Designing a minibinder against a TfoX C-terminal domain-containing protein

The target was a TfoX C-terminal domain-containing protein from Rhodobacterales.

Target sequence: MMSAISSIRNLGPAFEAACAKAGIHTAEQVRAIGADATYAALLRAGTQPHFIGYYVLVMGLQDRPWNDCKGAEKIALRARFDAIKAEAFDQGHSEFERLMNQIGVLQPTKKGQRSR

Starting binder sequence: SNMTPAEKEDYGIELLVKLVESSNPQKLFNSLSDEEKRLVKKAIKNLSQIMDTEEIRRQILGQ

Co-folded model of the target and the binder:
């Protein structure tokens, strides 16, 4: 049986759309590959990394309210999120930056957020 | 003080959790500084990328 991704606790239509971009279409697929592989796939497909997005997925797969994530558990999930971001998001940026440098494009400077 | 972006993100999430768990979320939100309000709003925006916006509203309002 194929179930909608939004049948998983905490998860809504925007998450389903992000999953579809990554080729993930069912709750069964998300459960089979797990939170970390799912989130990595989302990042590779263009999703911007936000910590709350990651750990809400983790909690949903455990059938827990997202706001139960506190204290030492939240700290541990931050570490997992940072590792996923480094591999699935930051590495892609590094490869692109290396390519641009090879063709003479100005090396990107990491700046703090420009937002207010 | 000198909070990193990750520390600001975590703080905003903590404030959002307090709103969800509060018996009077309007009073709590109104007590926040302008910066704290901005951090909560960003946490809500980021949460909306994974959770249904009507569900977020229901959880904050206790409905």
């Amino acid at each position: 049986m194929m179930s909608a991704i939004s049948s998983i606790r905490n998860l809504g239509p925007a998450f389903e759309a992000a999953c579809a971009k990554a080729g993930i279409h069912t709750a069964e697929q998300v459960r089979a590959i797990g939170a970390d592989a799912t989130y990595a796939a989302l990042l590779r497909a263009g999703t911007q990394p936000h910590f709350i997005g990651y750990y809400v997925l983790v909690m949903g797969l455990q059938d827990r309210p997202w706001n139960d994530c506190k204290g030492a558990e939240k700290i541990a999930l931050r570490a997992r999120f940072d590792a996923i971001k480094a591999e699935a998001f930051d590495q892609g940026h590094s490869e692109f930056e290396r390519l641009m440098n090879q063709i003479g494009v100005l090396q990107p400077t990491k700046k703090g957020q420009r937002s207010r | 003080s000198n909070m990193t972006p990750a520390e600001k993100e975590d703080y905003g999430i903590e404030l959002l959790v307090k709103l969800v768990e509060s018996s009077n979320p309007q009073k709590l939100f109104n007590s926040l500084s302008d910066e704290e309000k901005r951090l909560v709003k960003k946490a809500i925006k980021n949460l909306s990328q994974i959770m249904d916006t009507e569900e977020i509203r229901r959880q904050i309002l206790g409905q």

All structures and effects on binding described here were computed from a model of the interface, and none was measured.

The first trial changed the binder's glutamate 9 to leucine. Versus the incumbent, at this point the starting design, it was predicted to bind far worse. In the binder's first helix, Glu9 had formed a salt bridge with target Arg78, packed against target Phe51 and hydrogen-bonded to its backbone. Leucine's side chain can make neither polar interaction, which may explain why the variant could not be placed reliably.

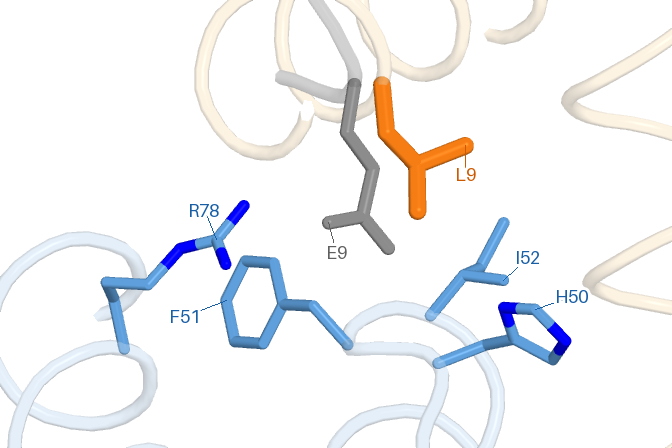
Glutamate 9 to leucine, overlaid on the earlier pose near target Phe51 and Arg78, with the old side chain gray, the new one orange and target residues blue. These views use one predicted model apiece and draw its polar contacts as dashes; the text goes by what most predictions agree on, which may be fewer bonds.

For the valine 20 to leucine variant in trial 2, predicted affinity fell. Either side chain rested on target Trp66, but binder Val17, a helical turn away, lost touch with target Asn67. The extra bulk may have nudged the helix.

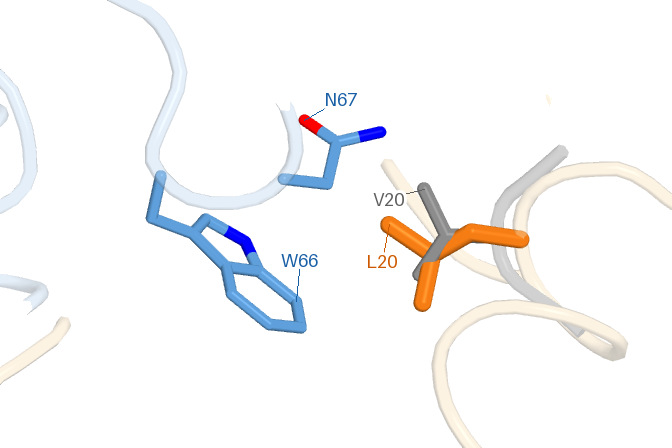
Valine 20 to leucine, with target Trp66 and Asn67.

Trial 3, glutamate 9 to lysine, greatly underperformed the incumbent in the predictions. No dependable binding arrangement emerged. Lysine would bring a positive charge toward target Arg78 and could not accept the backbone hydrogen bond, so polarity alone seemed insufficient here.

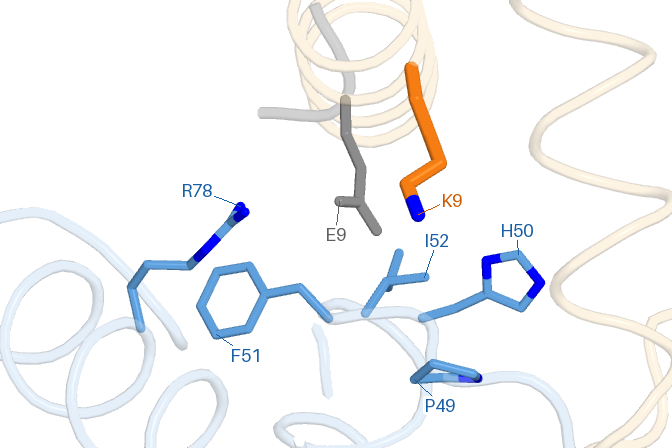
Glutamate 9 to lysine, with target Phe51 and Arg78.

Computed scoring placed trial 4, isoleucine 13 to valine, below the incumbent. Binder Ile13 had reached target Ile52 and Tyr55, whereas the shorter valine reached only Ile52. Binder Glu9 also lost its interactions with target Phe51 and Arg78, suggesting that one methyl group helped seat this part of the helix.

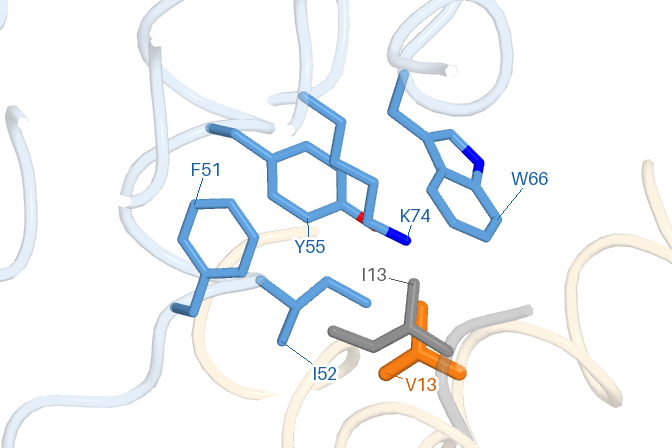
Isoleucine 13 to valine, with target Phe51, Ile52 and Tyr55.

Trial 5 combined leucine 16 to isoleucine, lysine 42 to glutamine, alanine 43 to tyrosine and isoleucine 50 to phenylalanine. Versus the incumbent, it was expected to bind far worse. Binder position 16 stayed on target Trp66, and neither Gln42 nor Tyr43 engaged the target consistently. In the third helix, Ile50 had nestled among target Leu11, Phe15, Gly53, Val56 and Leu57, with a backbone hydrogen bond to Gly12. Phenylalanine lost that bond and lay against target Phe15, Thr47, His50 and Gly53. Binder Glu9 also lost its salt bridge. The ring may have fitted poorly, but no substitution could be singled out.

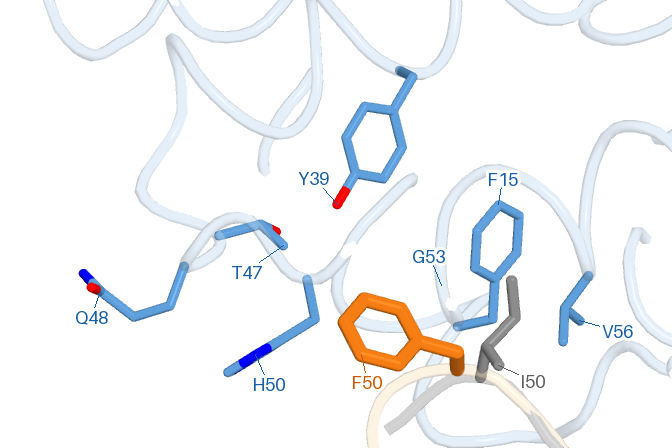
Isoleucine 50 to phenylalanine, with target Phe15, Thr47, His50 and Gly53.

For the glutamate 14 to aspartate variant in trial 6, predicted affinity rose. Binder Glu14, in the first helix, had only grazed target Lys74, but aspartate formed a salt bridge with it. Binder Asp10 also gained packing and a backbone hydrogen bond with that lysine, although Glu9 stopped packing against target Phe51. The shorter side chain probably held the same charge in a better position. This design became the incumbent, and Asp14 was carried forward.

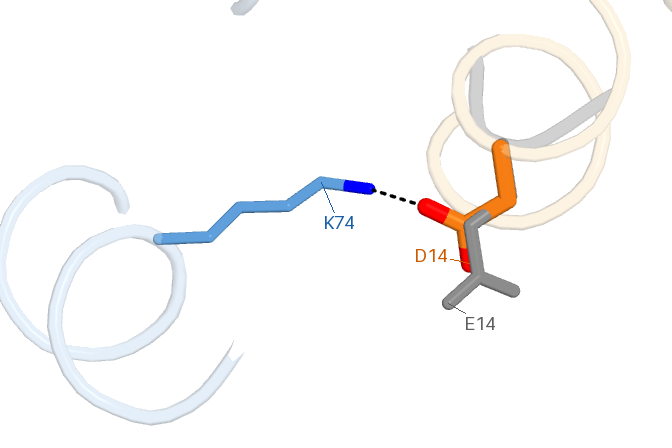
Glutamate 14 to aspartate, with target Lys74.

Trial 7 made the substitutions alanine 43 to methionine, asparagine 46 to leucine, leucine 47 to alanine and methionine 51 to tyrosine, and was predicted to underperform the incumbent by a wide margin. Binder Met43 still only brushed target Ile52, while Leu46 lost the hydrogen bond to target His50. Leu47 had spanned target Ile52, Val56 and Trp66, but alanine retained only Ile52. Binder Tyr51 added contact with target Val56 and a hydrogen bond to Trp66. Those gains may not have offset the lost packing, though the individual effects were not separated.

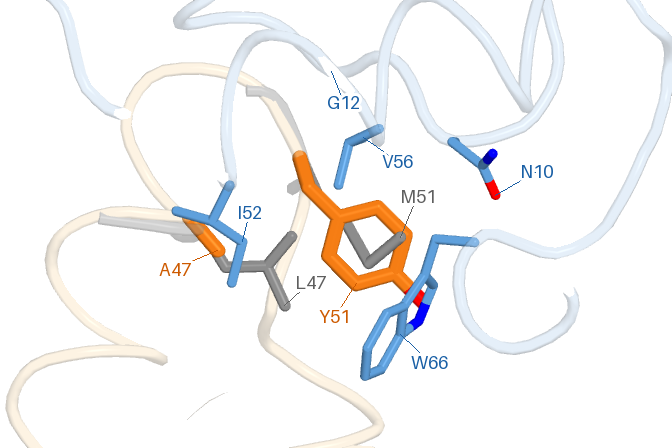
Methionine 51 to tyrosine and leucine 47 to alanine, with target Asn10, Ile52, Val56 and Trp66.

Computed scoring put trial 8, isoleucine 50 to methionine, about level with the incumbent, which was retained. Methionine gave up target Val56 but kept Leu11, Phe15, Gly53 and the backbone bond to Gly12. A flexible hydrophobic chain apparently suited this pocket about as well as a branched one.

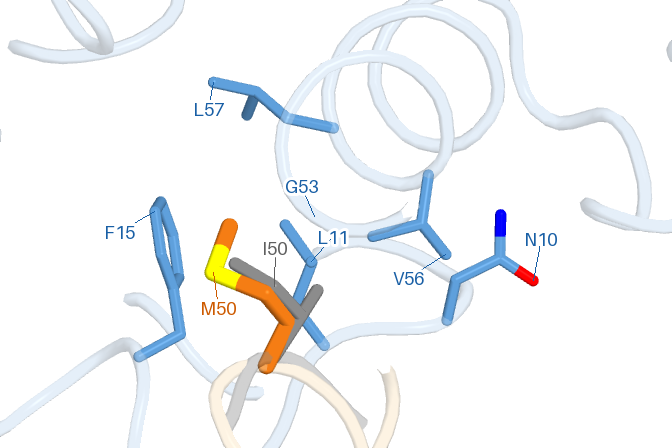
Isoleucine 50 to methionine, with target Leu11, Phe15, Gly53 and Val56.

Trial 9 changed alanine 43 to isoleucine. Versus the incumbent, it was modelled to bind far worse. The new side chain packed against target Ile52, which alanine had scarcely reached, and the first helix gained contacts with target Phe51 and Arg78. However, binder Val20 and Leu47 both came off target Trp66. Added bulk may have shifted the binder away from that ring.

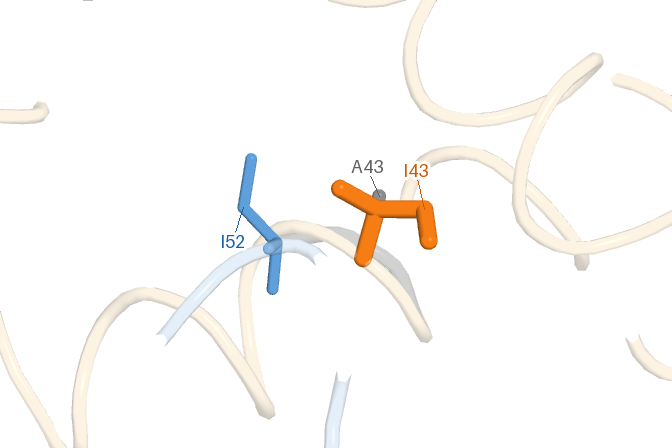
Alanine 43 to isoleucine, with target Ile52.

For the alanine 6 to threonine variant in trial 10, predicted affinity stayed roughly level, and the substitution was not kept. Threonine, early in the first helix, turned a glancing contact with target Arg78 into packing, while binder Val20 lost target Trp66. These changes may have balanced.

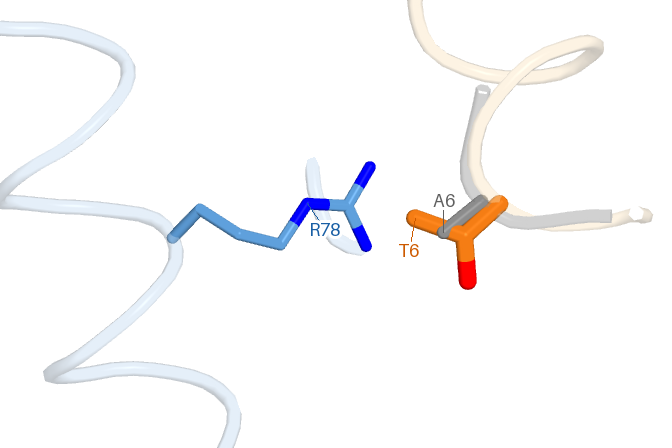
Alanine 6 to threonine, with target Arg78.

Trial 11 joined glutamate 9 to isoleucine, valine 17 to alanine, glutamate 21 to aspartate and leucine 47 to isoleucine. In the predictions it fell far short of the incumbent. Binder Ile9 lost glutamate's bonds to target Phe51 and Arg78, Ala17 lost target Asn67, and Ile47 lost target Val56. Binder Asp21 preserved the hydrogen bond to target Asn67 and the salt bridge to Lys70. Given the earlier trials, removing Glu9 was a plausible contributor.

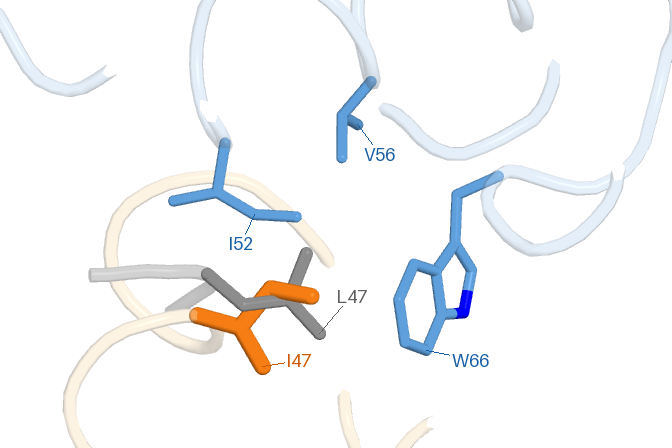
Leucine 47 to isoleucine, with target Ile52, Val56 and Trp66.

Computed scoring placed trial 12, aspartate 10 to glutamine, far below the incumbent. Binder Asp10 had lain against target Lys74 and Arg78, with a backbone hydrogen bond to the former and a salt bridge to the latter. With the longer, neutral glutamine, the binder's position became uncertain. This basic patch probably called for a negative charge.

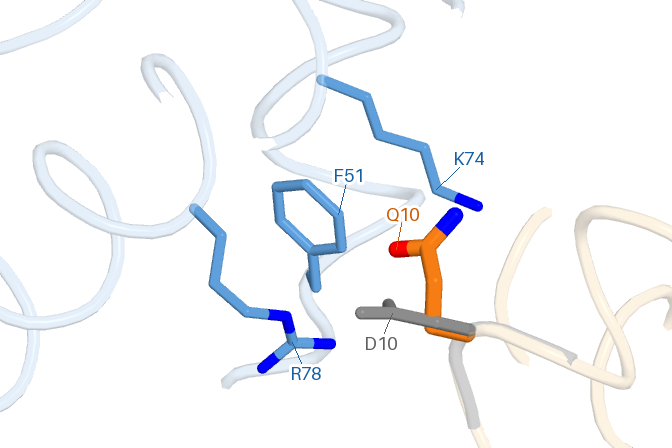
Aspartate 10 to glutamine, overlaid on the earlier pose near target Lys74 and Arg78.

Trial 13 combined isoleucine 13 to valine, glutamate 21 to leucine, methionine 51 to lysine and glutamine 59 to tyrosine. Versus the incumbent, it was predicted to bind far worse. Binder Val13 again missed target Tyr55, and Leu21 lost the polar links to target Asn67 and Lys70. Lys51, in the loop after the third helix, kept target Asn10 but left Trp66, and binder Tyr59 lost glutamine's hydrogen bond to that tryptophan. Any of these losses could have contributed.

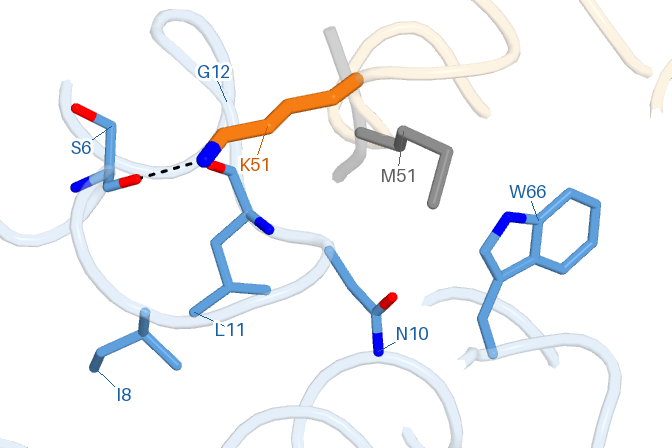
Methionine 51 to lysine, with target Asn10 and Trp66.

Trial 14 introduced alanine 6 to threonine, asparagine 46 to aspartate, methionine 51 to glutamine and glutamine 59 to arginine, and predicted affinity fell sharply. Binder Asn46 had hydrogen-bonded to target His50, while Met51 and Gln59 had engaged target Trp66. The variant's placement was too uncertain to reveal new contacts, leaving the cause unresolved, although Thr6 alone had been tolerated.

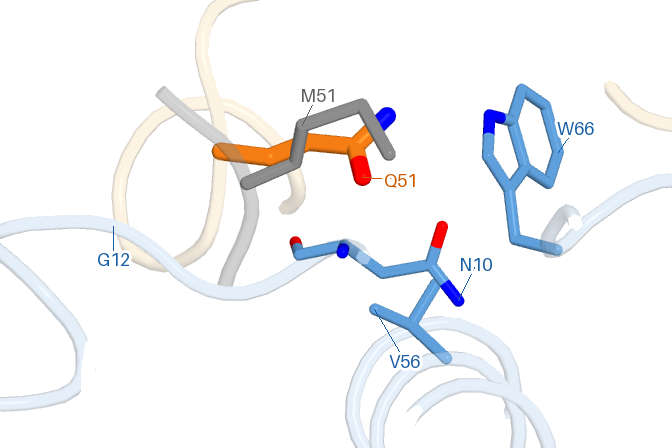
Methionine 51 to glutamine, with target Asn10 and Trp66.

Trial 15, glutamate 9 to tyrosine, was computed to underperform the incumbent greatly. The ring only skimmed target His50, Phe51 and Ile52, replacing neither the hydrogen bond nor the salt bridge, and binder Asp10 lost target Lys74. As with leucine, lysine and isoleucine, the missing carboxylate was the likely problem.

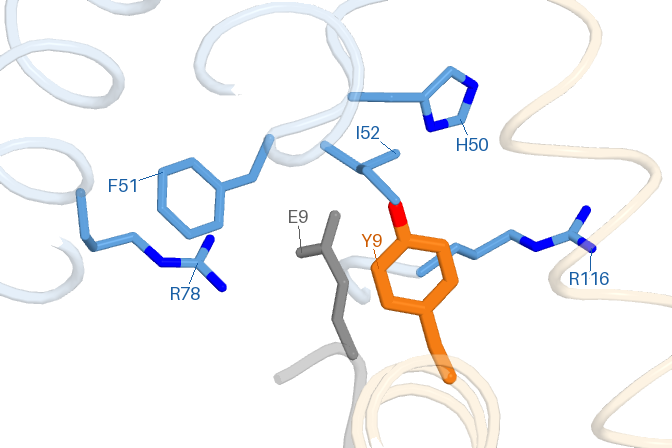
Glutamate 9 to tyrosine, with target His50, Phe51, Ile52 and Arg78.

Trial 16 combined asparagine 30 to lysine, asparagine 46 to aspartate, isoleucine 50 to methionine and glutamate 54 to serine. Computed scoring placed it above the incumbent, and all four substitutions were kept. Binder positions 30 and 54 made no lasting target contact before or after, and Met50 sat as it had when tried alone. Asp46 still packed against target His50, but the hydrogen bond to it now came from binder Gln49. Binder Ile56 gained target Trp66, while Gln59 lost its bond there. These exchanges did not clearly explain the gain, and no single substitution could be credited.

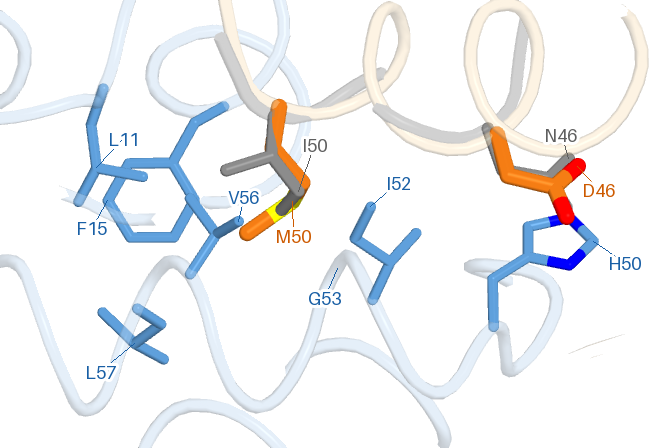
Isoleucine 50 to methionine and asparagine 46 to aspartate, with target Leu11, Phe15, His50 and Gly53.

That design, carrying Asp14, Lys30, Asp46, Met50 and Ser54, was the best overall. It had a confidently modelled interface and was predicted to bind far better than the start.

Final binder sequence: SNMTPAEKEDYGIDLLVKLVESSNPQKLFKSLSDEEKRLVKKAIKDLSQMMDTSEIRRQILGQ

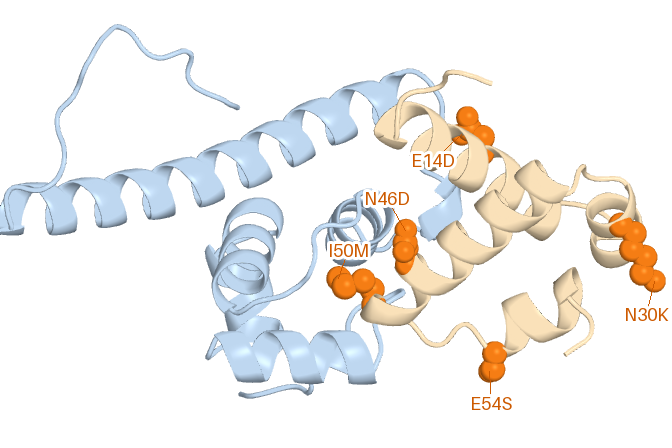
The final complex, with the target pale blue, the binder pale orange and side chains that differ from the start as orange spheres.

The predictions favored an acidic first helix facing the target's basic residues: binder Glu9 and Asp10 at Arg78, and aspartate rather than glutamate at position 14 for Lys74. An acid at binder position 21 paired with target Lys70, though it was never varied alone.

They also favored closely sized hydrophobic side chains: binder Ile13 against target Ile52 and Tyr55, and isoleucine or methionine at binder position 50 beside target Leu11, Phe15 and Gly53, with the backbone bond to Gly12 intact. Binder Leu16, Val17, Val20, Leu47, Met51 and Ile56 gathered around target Trp66, although among these only Val20 was tested alone.

The changes to avoid, by these predictions, were removing the acids at binder positions 9 and 10, shortening Ile13, and enlarging Val20 or Ala43. An added contact was no guarantee of better predicted binding, particularly when established ones were lost elsewhere.